# Minibinder interface with a RelE/ParE family toxin

The target was a type II toxin-antitoxin system RelE/ParE family toxin from the Microgenomates group.

Target sequence: MKLEIDKRVLNFLKKIPLKDSTKALSYIELFEKYQFNLDARYLKKVSGPVWELRPGRIRLYLLVKSPRQIVIYAIIKKSQKITKADLKTIQSRLSEYL

Starting binder: QKLVTLDEAIKIVAEFERNIKLAYAKKNGFDLDKDIPEKTLREMIAELIVQYEKENGKKPSPEEFLALMAQ

Backbone model:
């Protein structure tokens, strides 16, 4: 499967502190190598084809639908739960790629 | 174009690229400032994993993988 990153996510990674973006990229590489052989510390299912990678204080949202894997959204975690606004953004971006 | 590859993203975020190059240089005994590796970052990552597997008899755990990337 081919892993790709939405340019809006790349722009987000360029704007946050380098230590945060470096850790985020290491988790994307971790997913590319280990796929779903990762426990809940690293990777959790959100809903449908959407998964969450959990690098430190960053959350990355990943669309996985064969043959594609796309990092579609990224946020700085502000609370224990994903907000309704973030879920709406994820759904909107999901529809761009499905 | 709304998408970039992981390789393109890595090059734009320079700290990740430097960390991989430093880990590879340490493992293989050369000074990155004076030696230029002829390998791509993906090749370096793959070799770090293979070297770990040979030394330890198993693939790195996710924690060990992240430690390899953070050298």
């Amino acid at each position: 499967m081919k892993l790709e990153i939405d340019k809006r996510v790349l722009n987000f990674l360029k704007k946050i502190p380098l230590k945060d973006s470096t850790k985020a990229l290491s988790y994307i590489e971790l997913f590319e190598k280990y796929q779903f052989n990762l426990d809940a510390r690293y990777l959790k299912k959100v809903s449908g084809p959407v998964w969450e990678l959990r690098p430190g204080r960053i959350r990355l949202y990943l669309l996985v639908k064969s043959p594609r894997q796309i990092v579609i959204y990224a946020i700085i975690k502000k609370s224990q739960k994903i907000t309704k606004a973030d879920l709406k953004t994820i759904q909107s971006r999901l529809s761009e790629y499905l | 174009q709304k998408l970039v590859t992981l390789d393109e993203a890595i090059k734009i975020v320079a700290e990740f690229e430097r960390n991989i190059k430093l880990a590879y240089a340490k493992k293989n005994g050369f000074d990155l400032d004076k030696d230029i590796p002829e390998k791509t970052l993906r090749e370096m990552i793959a070799e770090l994993i293979v070297q770990y597997e040979k030394e330890n008899g198993k693939k790195p755990s996710p924690e060990e993988f992240l430690a390899l990337m953070a050298q």

All structures and binding outcomes described here were computed, not measured.

## The N-terminal strand and nearby helices

Once Lys2 to Trp and Ile49 to Glu were introduced, the binder was predicted to be neither tighter nor weaker. Trp2 kept the backbone hydrogen bond to target Lys7 but gave up a salt bridge to target Glu96, while Glu49 in helix 2 formed one with target Lys33. The effects may have cancelled, and the starting binder remained the working design.

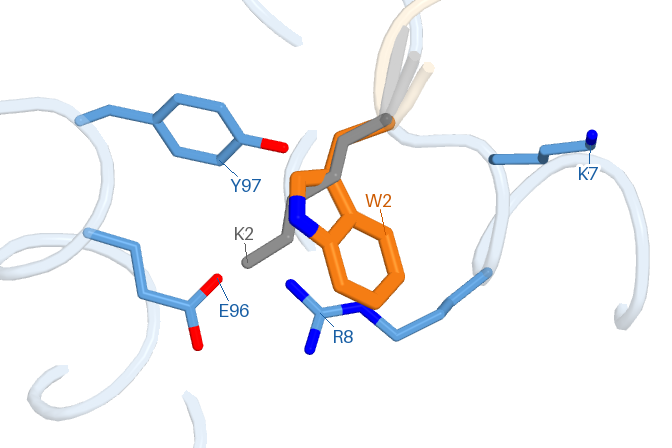
Lys2 to Trp near target Lys7, Arg8, Glu96 and Tyr97, with the old side chain gray, the new one orange and target residues blue. Only one of the repeated predictions is pictured each time, with dashes for its possible hydrogen bonds; the text counts only contacts that most of the models share.

In the predictions, Leu3 to Phe with Ala9 to Tyr appeared to compromise binding severely. Leu3 on the strand had rested against target Glu4 and Tyr97, and Ala9 in helix 1 had grazed target Ile5, Leu10 and Leu25. The candidate could not be placed reliably, perhaps because one or both rings lacked room.

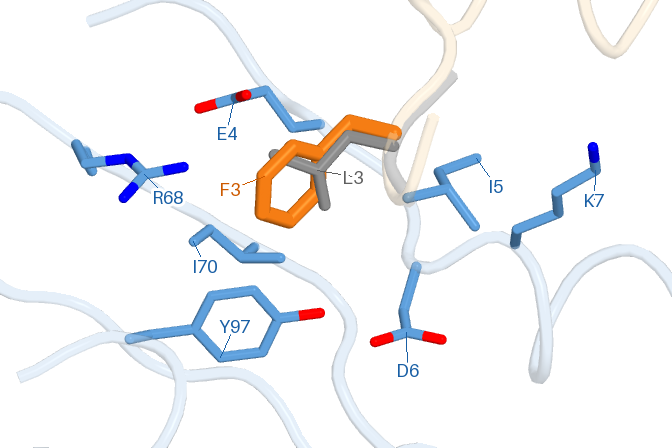
Leu3 to Phe among target Glu4, Asp6, Arg68, Ile70 and Tyr97.

## Helices 1 and 3 and the loops

The predicted affinity conferred by Phe65 to Leu trailed that of the working design. The ring, in helix 3, had lain against target Glu29 and Leu30, and without it the binder's placement became uncertain. Leucine may have been too small to support this part of the fold or interface.

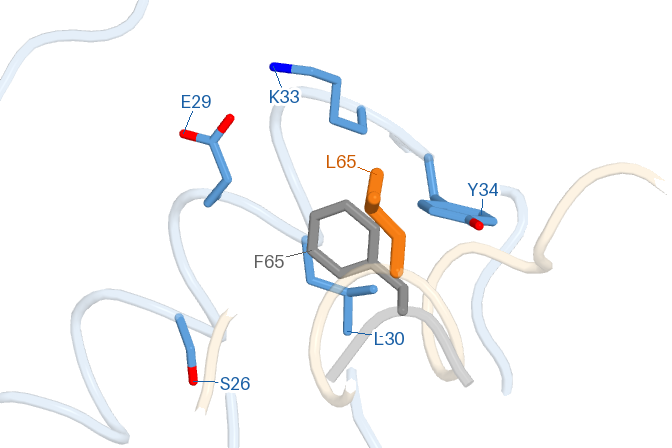
Phe65 to Leu, overlaid on the earlier pose, near target Glu29, Leu30 and Lys33.

Phe16 to Leu made modelled binding weaker. From helix 1, phenylalanine had reached target Thr22 and Leu25, whereas leucine reached only Leu25. Binder Leu6 also lost touch with target Leu3 and Glu32, and new contacts elsewhere on the helix apparently did not compensate.

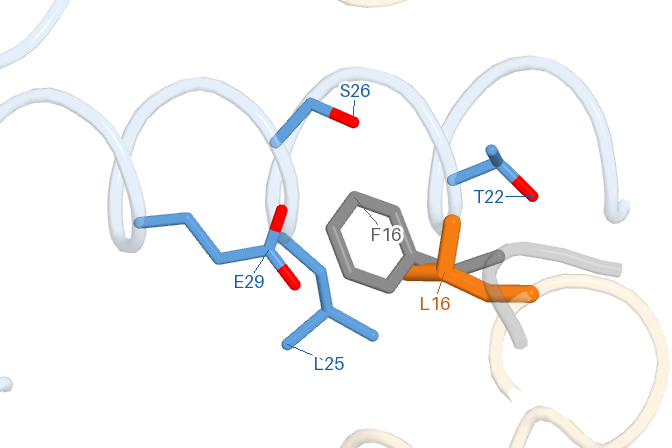
Phe16 to Leu beside target Thr22 and Leu25.

When Glu15 to Asp and Glu63 to His were put into the binder, predicted affinity held. Asp15 settled against target Leu18, which the glutamate had only brushed, and position 63 stayed at the fringe of target Tyr42. Both sites seemed peripheral, and neither edit was kept.

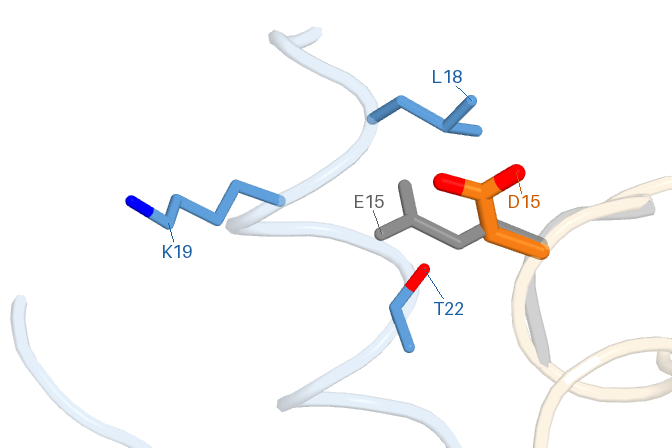
Glu15 to Asp near target Leu18, Lys19 and Thr22.

Once Ser61 to Met was introduced, the binder became weaker in the prediction. Ser61, in the loop before helix 3, had made no consistent contact with the target, and the candidate had no dependable placement, so contacts did not explain the loss.

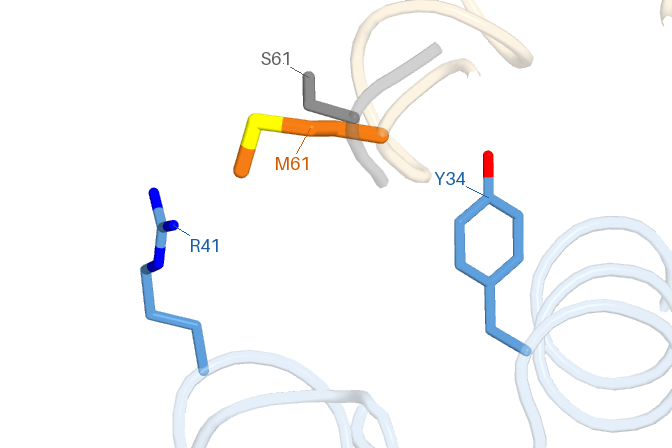
Ser61 to Met, overlaid on the earlier pose, near target Tyr34 and Arg41.

By the calculations, Glu17 to Tyr appeared to boost binding greatly. The glutamate in helix 1 had no regular partner, but tyrosine lay against target Leu18, a nonpolar side chain probably better suited to a ring than to a charge. The binder shifted, bringing its Ile10 onto target Leu25 and its Leu41 onto target Thr22, while its Phe16 moved from target Thr22 to Lys14. This candidate became the working design.

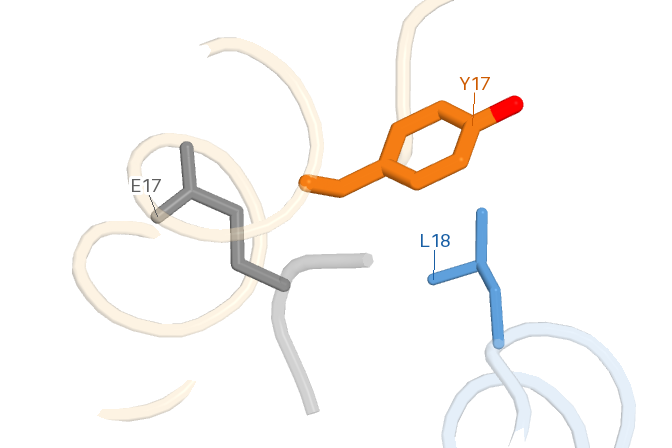
Glu17 to Tyr beside target Leu18, with the old binder overlaid on the new pose.

The computed affinity with Tyr17 to Lys fell short of the working design's. Lysine did not hold target Leu18, and the binder moved, separating its Phe16 from target Lys14 and its Leu41 from target Thr22. Binder Arg42 gained salt bridges to target Glu29 and Glu32, but these seemed a poor trade for the packing around the ring.

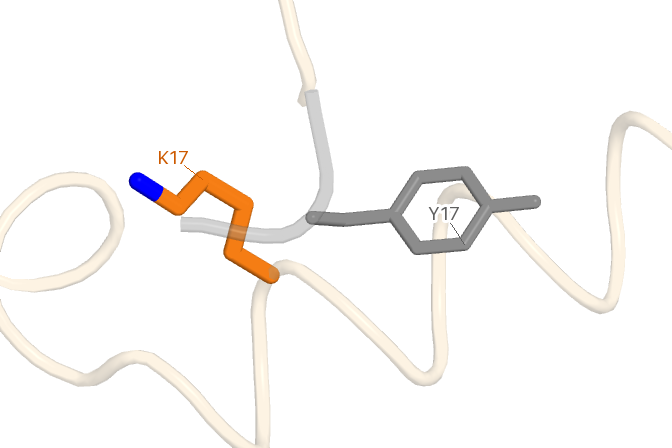
Tyr17 to Lys, with the old binder overlaid on the new pose and no target residue near enough to draw.

Lys2 to Glu with Ile20 to Glu made predicted binding weaker. Position 2 lost its salt bridge to target Glu96 and its contact with target Tyr97, while position 20 in helix 1 had no lasting target contact in either form. The cost could have come from those losses, from an indirect effect on helix 1, or from both.

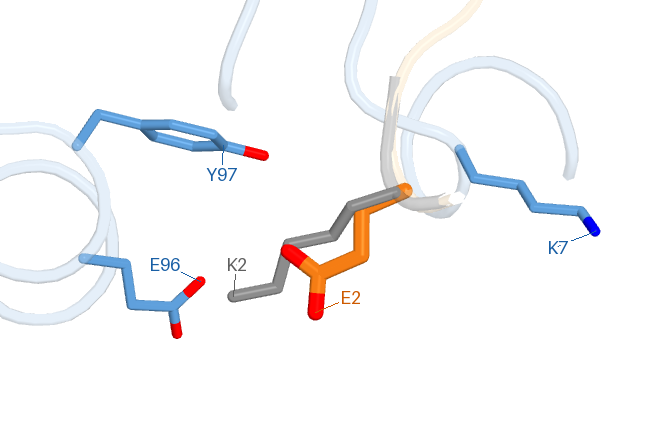
Lys2 to Glu near target Lys7, Glu96 and Tyr97.

## The face formed by helices 1 and 2

When Phe16 to His and Leu48 to Tyr went into the binder, predicted affinity rose. His16 stayed against target Lys14 and added a hydrogen bond to its backbone, which a phenylalanine ring cannot make. Tyr48 covered target Thr22, Lys23 and Ser26, as leucine had. Binder Tyr17 also gained a hydrogen bond to the backbone of target Leu13 and contact with target Lys14. Neither edit could be credited alone, and both entered the working design.

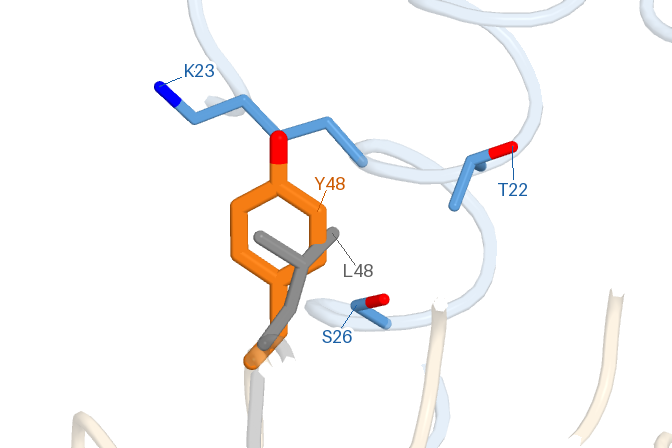
Leu48 to Tyr beside target Thr22, Lys23 and Ser26.

With Glu55 to Asp and Lys58 to Leu introduced, the modelled binder became neither tighter nor weaker. The shorter Asp55 lost a glancing contact with target Tyr42, and Leu58, in the loop after helix 2, leaned on target Tyr34. This exchange seemed to matter little, and the edits were left out.

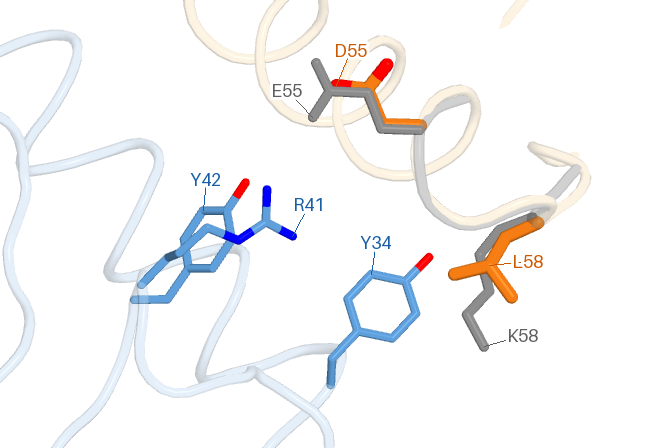
Lys58 to Leu and Glu55 to Asp near target Tyr34, Arg41 and Tyr42.

In the predictions, Val13 to Asn appeared to compromise binding. Asparagine kept valine's contact with target Leu25 and added hydrogen bonds to target Ser21 and Thr22. However, the binder shifted, and its His16 left target Lys14 while its Ile10 left target Leu25. The new hydrogen bonds probably came at the price of a better overall fit.

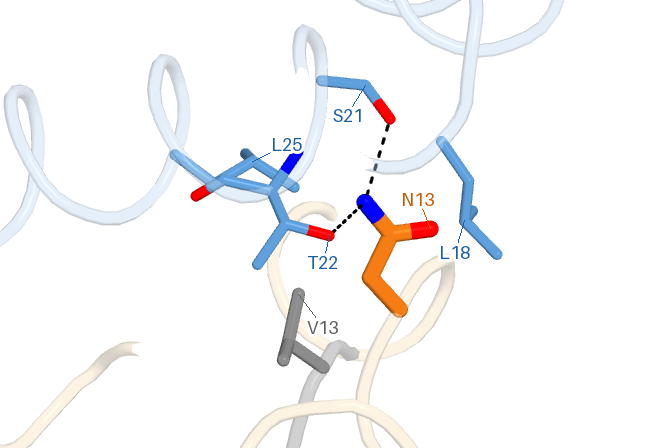
Val13 to Asn near target Ser21, Thr22 and Leu25, with the old binder overlaid on the new pose.

## The N-terminal loop

The predicted affinity conferred by Lys2 to Asn roughly equalled that of the working design. The backbone hydrogen bond to target Lys7 persisted, and asparagine added some packing against that residue. The edit was not retained.

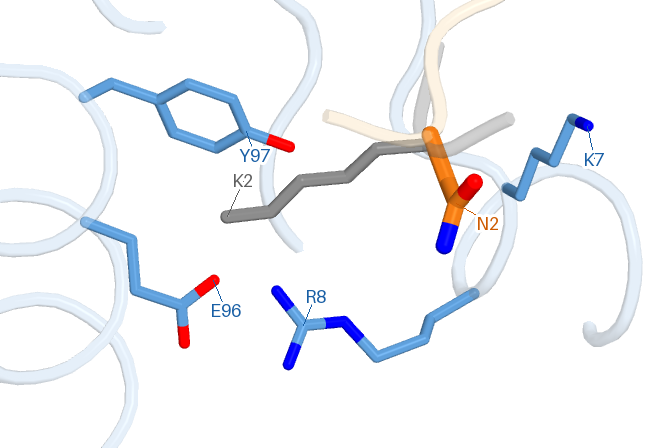
Lys2 to Asn near target Lys7, Arg8, Glu96 and Tyr97.

Lys2 to Glu alone made computed binding no different, despite a new salt bridge to target Lys7, and it was not kept. This cast suspicion on Ile20 to Glu in the earlier pair, though not conclusively, because binder Lys2 no longer had a bridge to target Glu96 to lose.

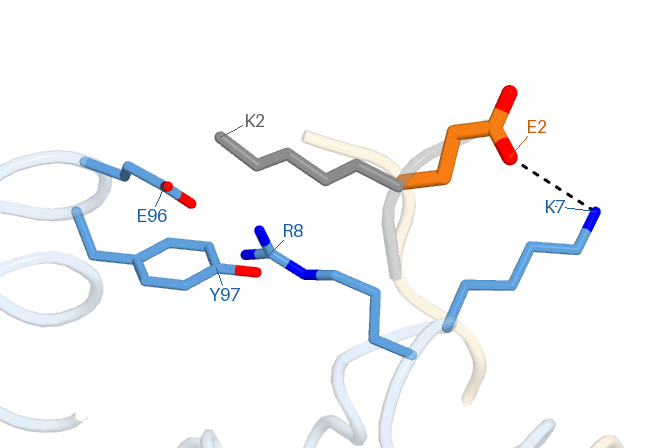
Lys2 to Glu beside target Lys7, Arg8, Glu96 and Tyr97.

## The helical face and the strand

When Ile45 to Lys was put into helix 2, predicted affinity fell sharply. Isoleucine had sat against target Leu25 and Ser26, whereas lysine only skimmed target Thr22 and Glu29. The binder moved, and its Tyr48 lost target Thr22 while its Ile49 lost target Glu29 and Leu30. A long, charged side chain was probably a poor replacement for compact nonpolar packing here.

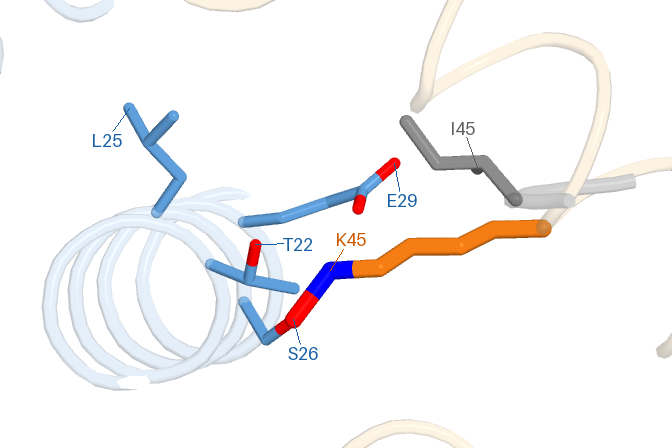
Ile45 to Lys near target Thr22, Leu25, Ser26 and Glu29, with the old binder overlaid on the new pose.

Once Val4 to Leu was introduced, the binder was expected to bind about as tightly as before. The strand kept its backbone hydrogen bond to target Ile5, and the side chain stayed on target Leu10 while trading Ile5 for Lys7. The site seemed to accept either aliphatic residue, and the working design kept valine.

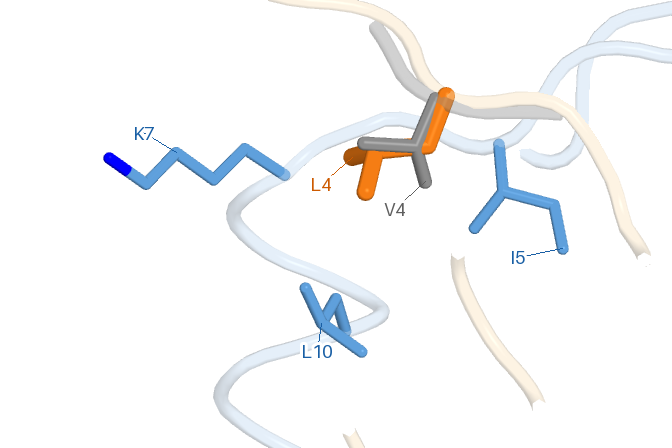
Val4 to Leu among target Ile5, Lys7 and Leu10.

By the calculations, Tyr17 to Glu with Tyr48 to Met appeared to weaken binding greatly. Tyr17 had hydrogen bonded to the backbone of target Leu13, Lys14 and Ile16 and lain against Lys14 and Leu18, while Tyr48 had covered target Thr22, Lys23 and Ser26. Neither replacement held a contact, and the displaced binder also lost the link from its His16 to target Lys14. Earlier single edits suggested that losing Tyr17 mattered, but the share due to position 48 was unresolved.

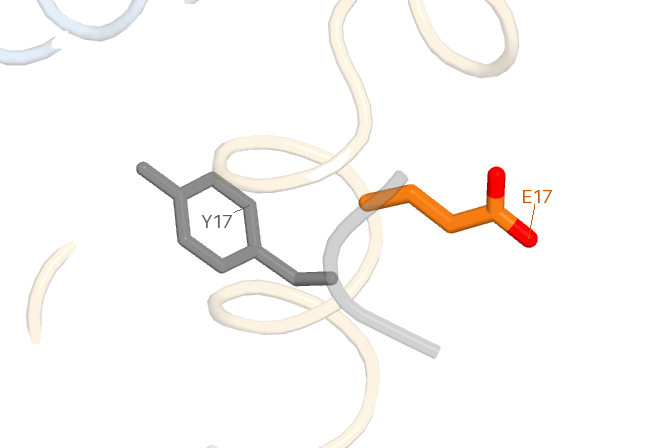
Tyr17 to Glu, with the old binder overlaid on the new pose and no target residue within drawing range.

## The whole interface

The best design carried Glu17 to Tyr, Phe16 to His and Leu48 to Tyr. It was predicted to bind far better than the starting binder, with a confidently modelled interface.

Final binder: QKLVTLDEAIKIVAEHYRNIKLAYAKKNGFDLDKDIPEKTLREMIAEYIVQYEKENGKKPSPEEFLALMAQ

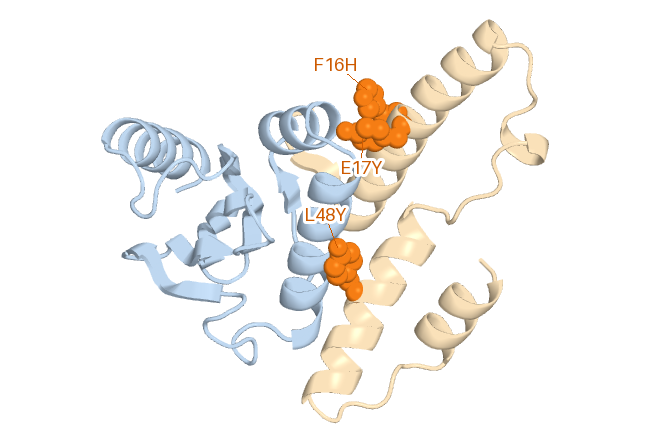
The final complex, with the target pale blue, the binder pale orange and the side chains that differ from the start as orange spheres.

The predictions most clearly favored tyrosine at binder position 17, where it could both cover target Leu18 and hydrogen bond to the backbone around target Lys14. As a pair, they also favored binder His16 against target Lys14 and binder Tyr48 over target Thr22, Lys23 and Ser26. Target Leu25 was best served by branched nonpolar side chains, as at binder Val13 and Ile45. On the strand, binder position 4 paired with the backbone of target Ile5 as either valine or leucine, and nearby position 2 tolerated varied side chains. Binder Tyr52 and Glu53 met the patch around target Tyr34 but were never varied.

The predictions disfavored charged residues at position 17, lysine at 45 and asparagine at 13, even where new salt bridges or hydrogen bonds appeared. In the starting binder, they also disfavored leucine in place of the rings at 16 or 65, methionine at 61, and bulky rings at 3 and 9 together.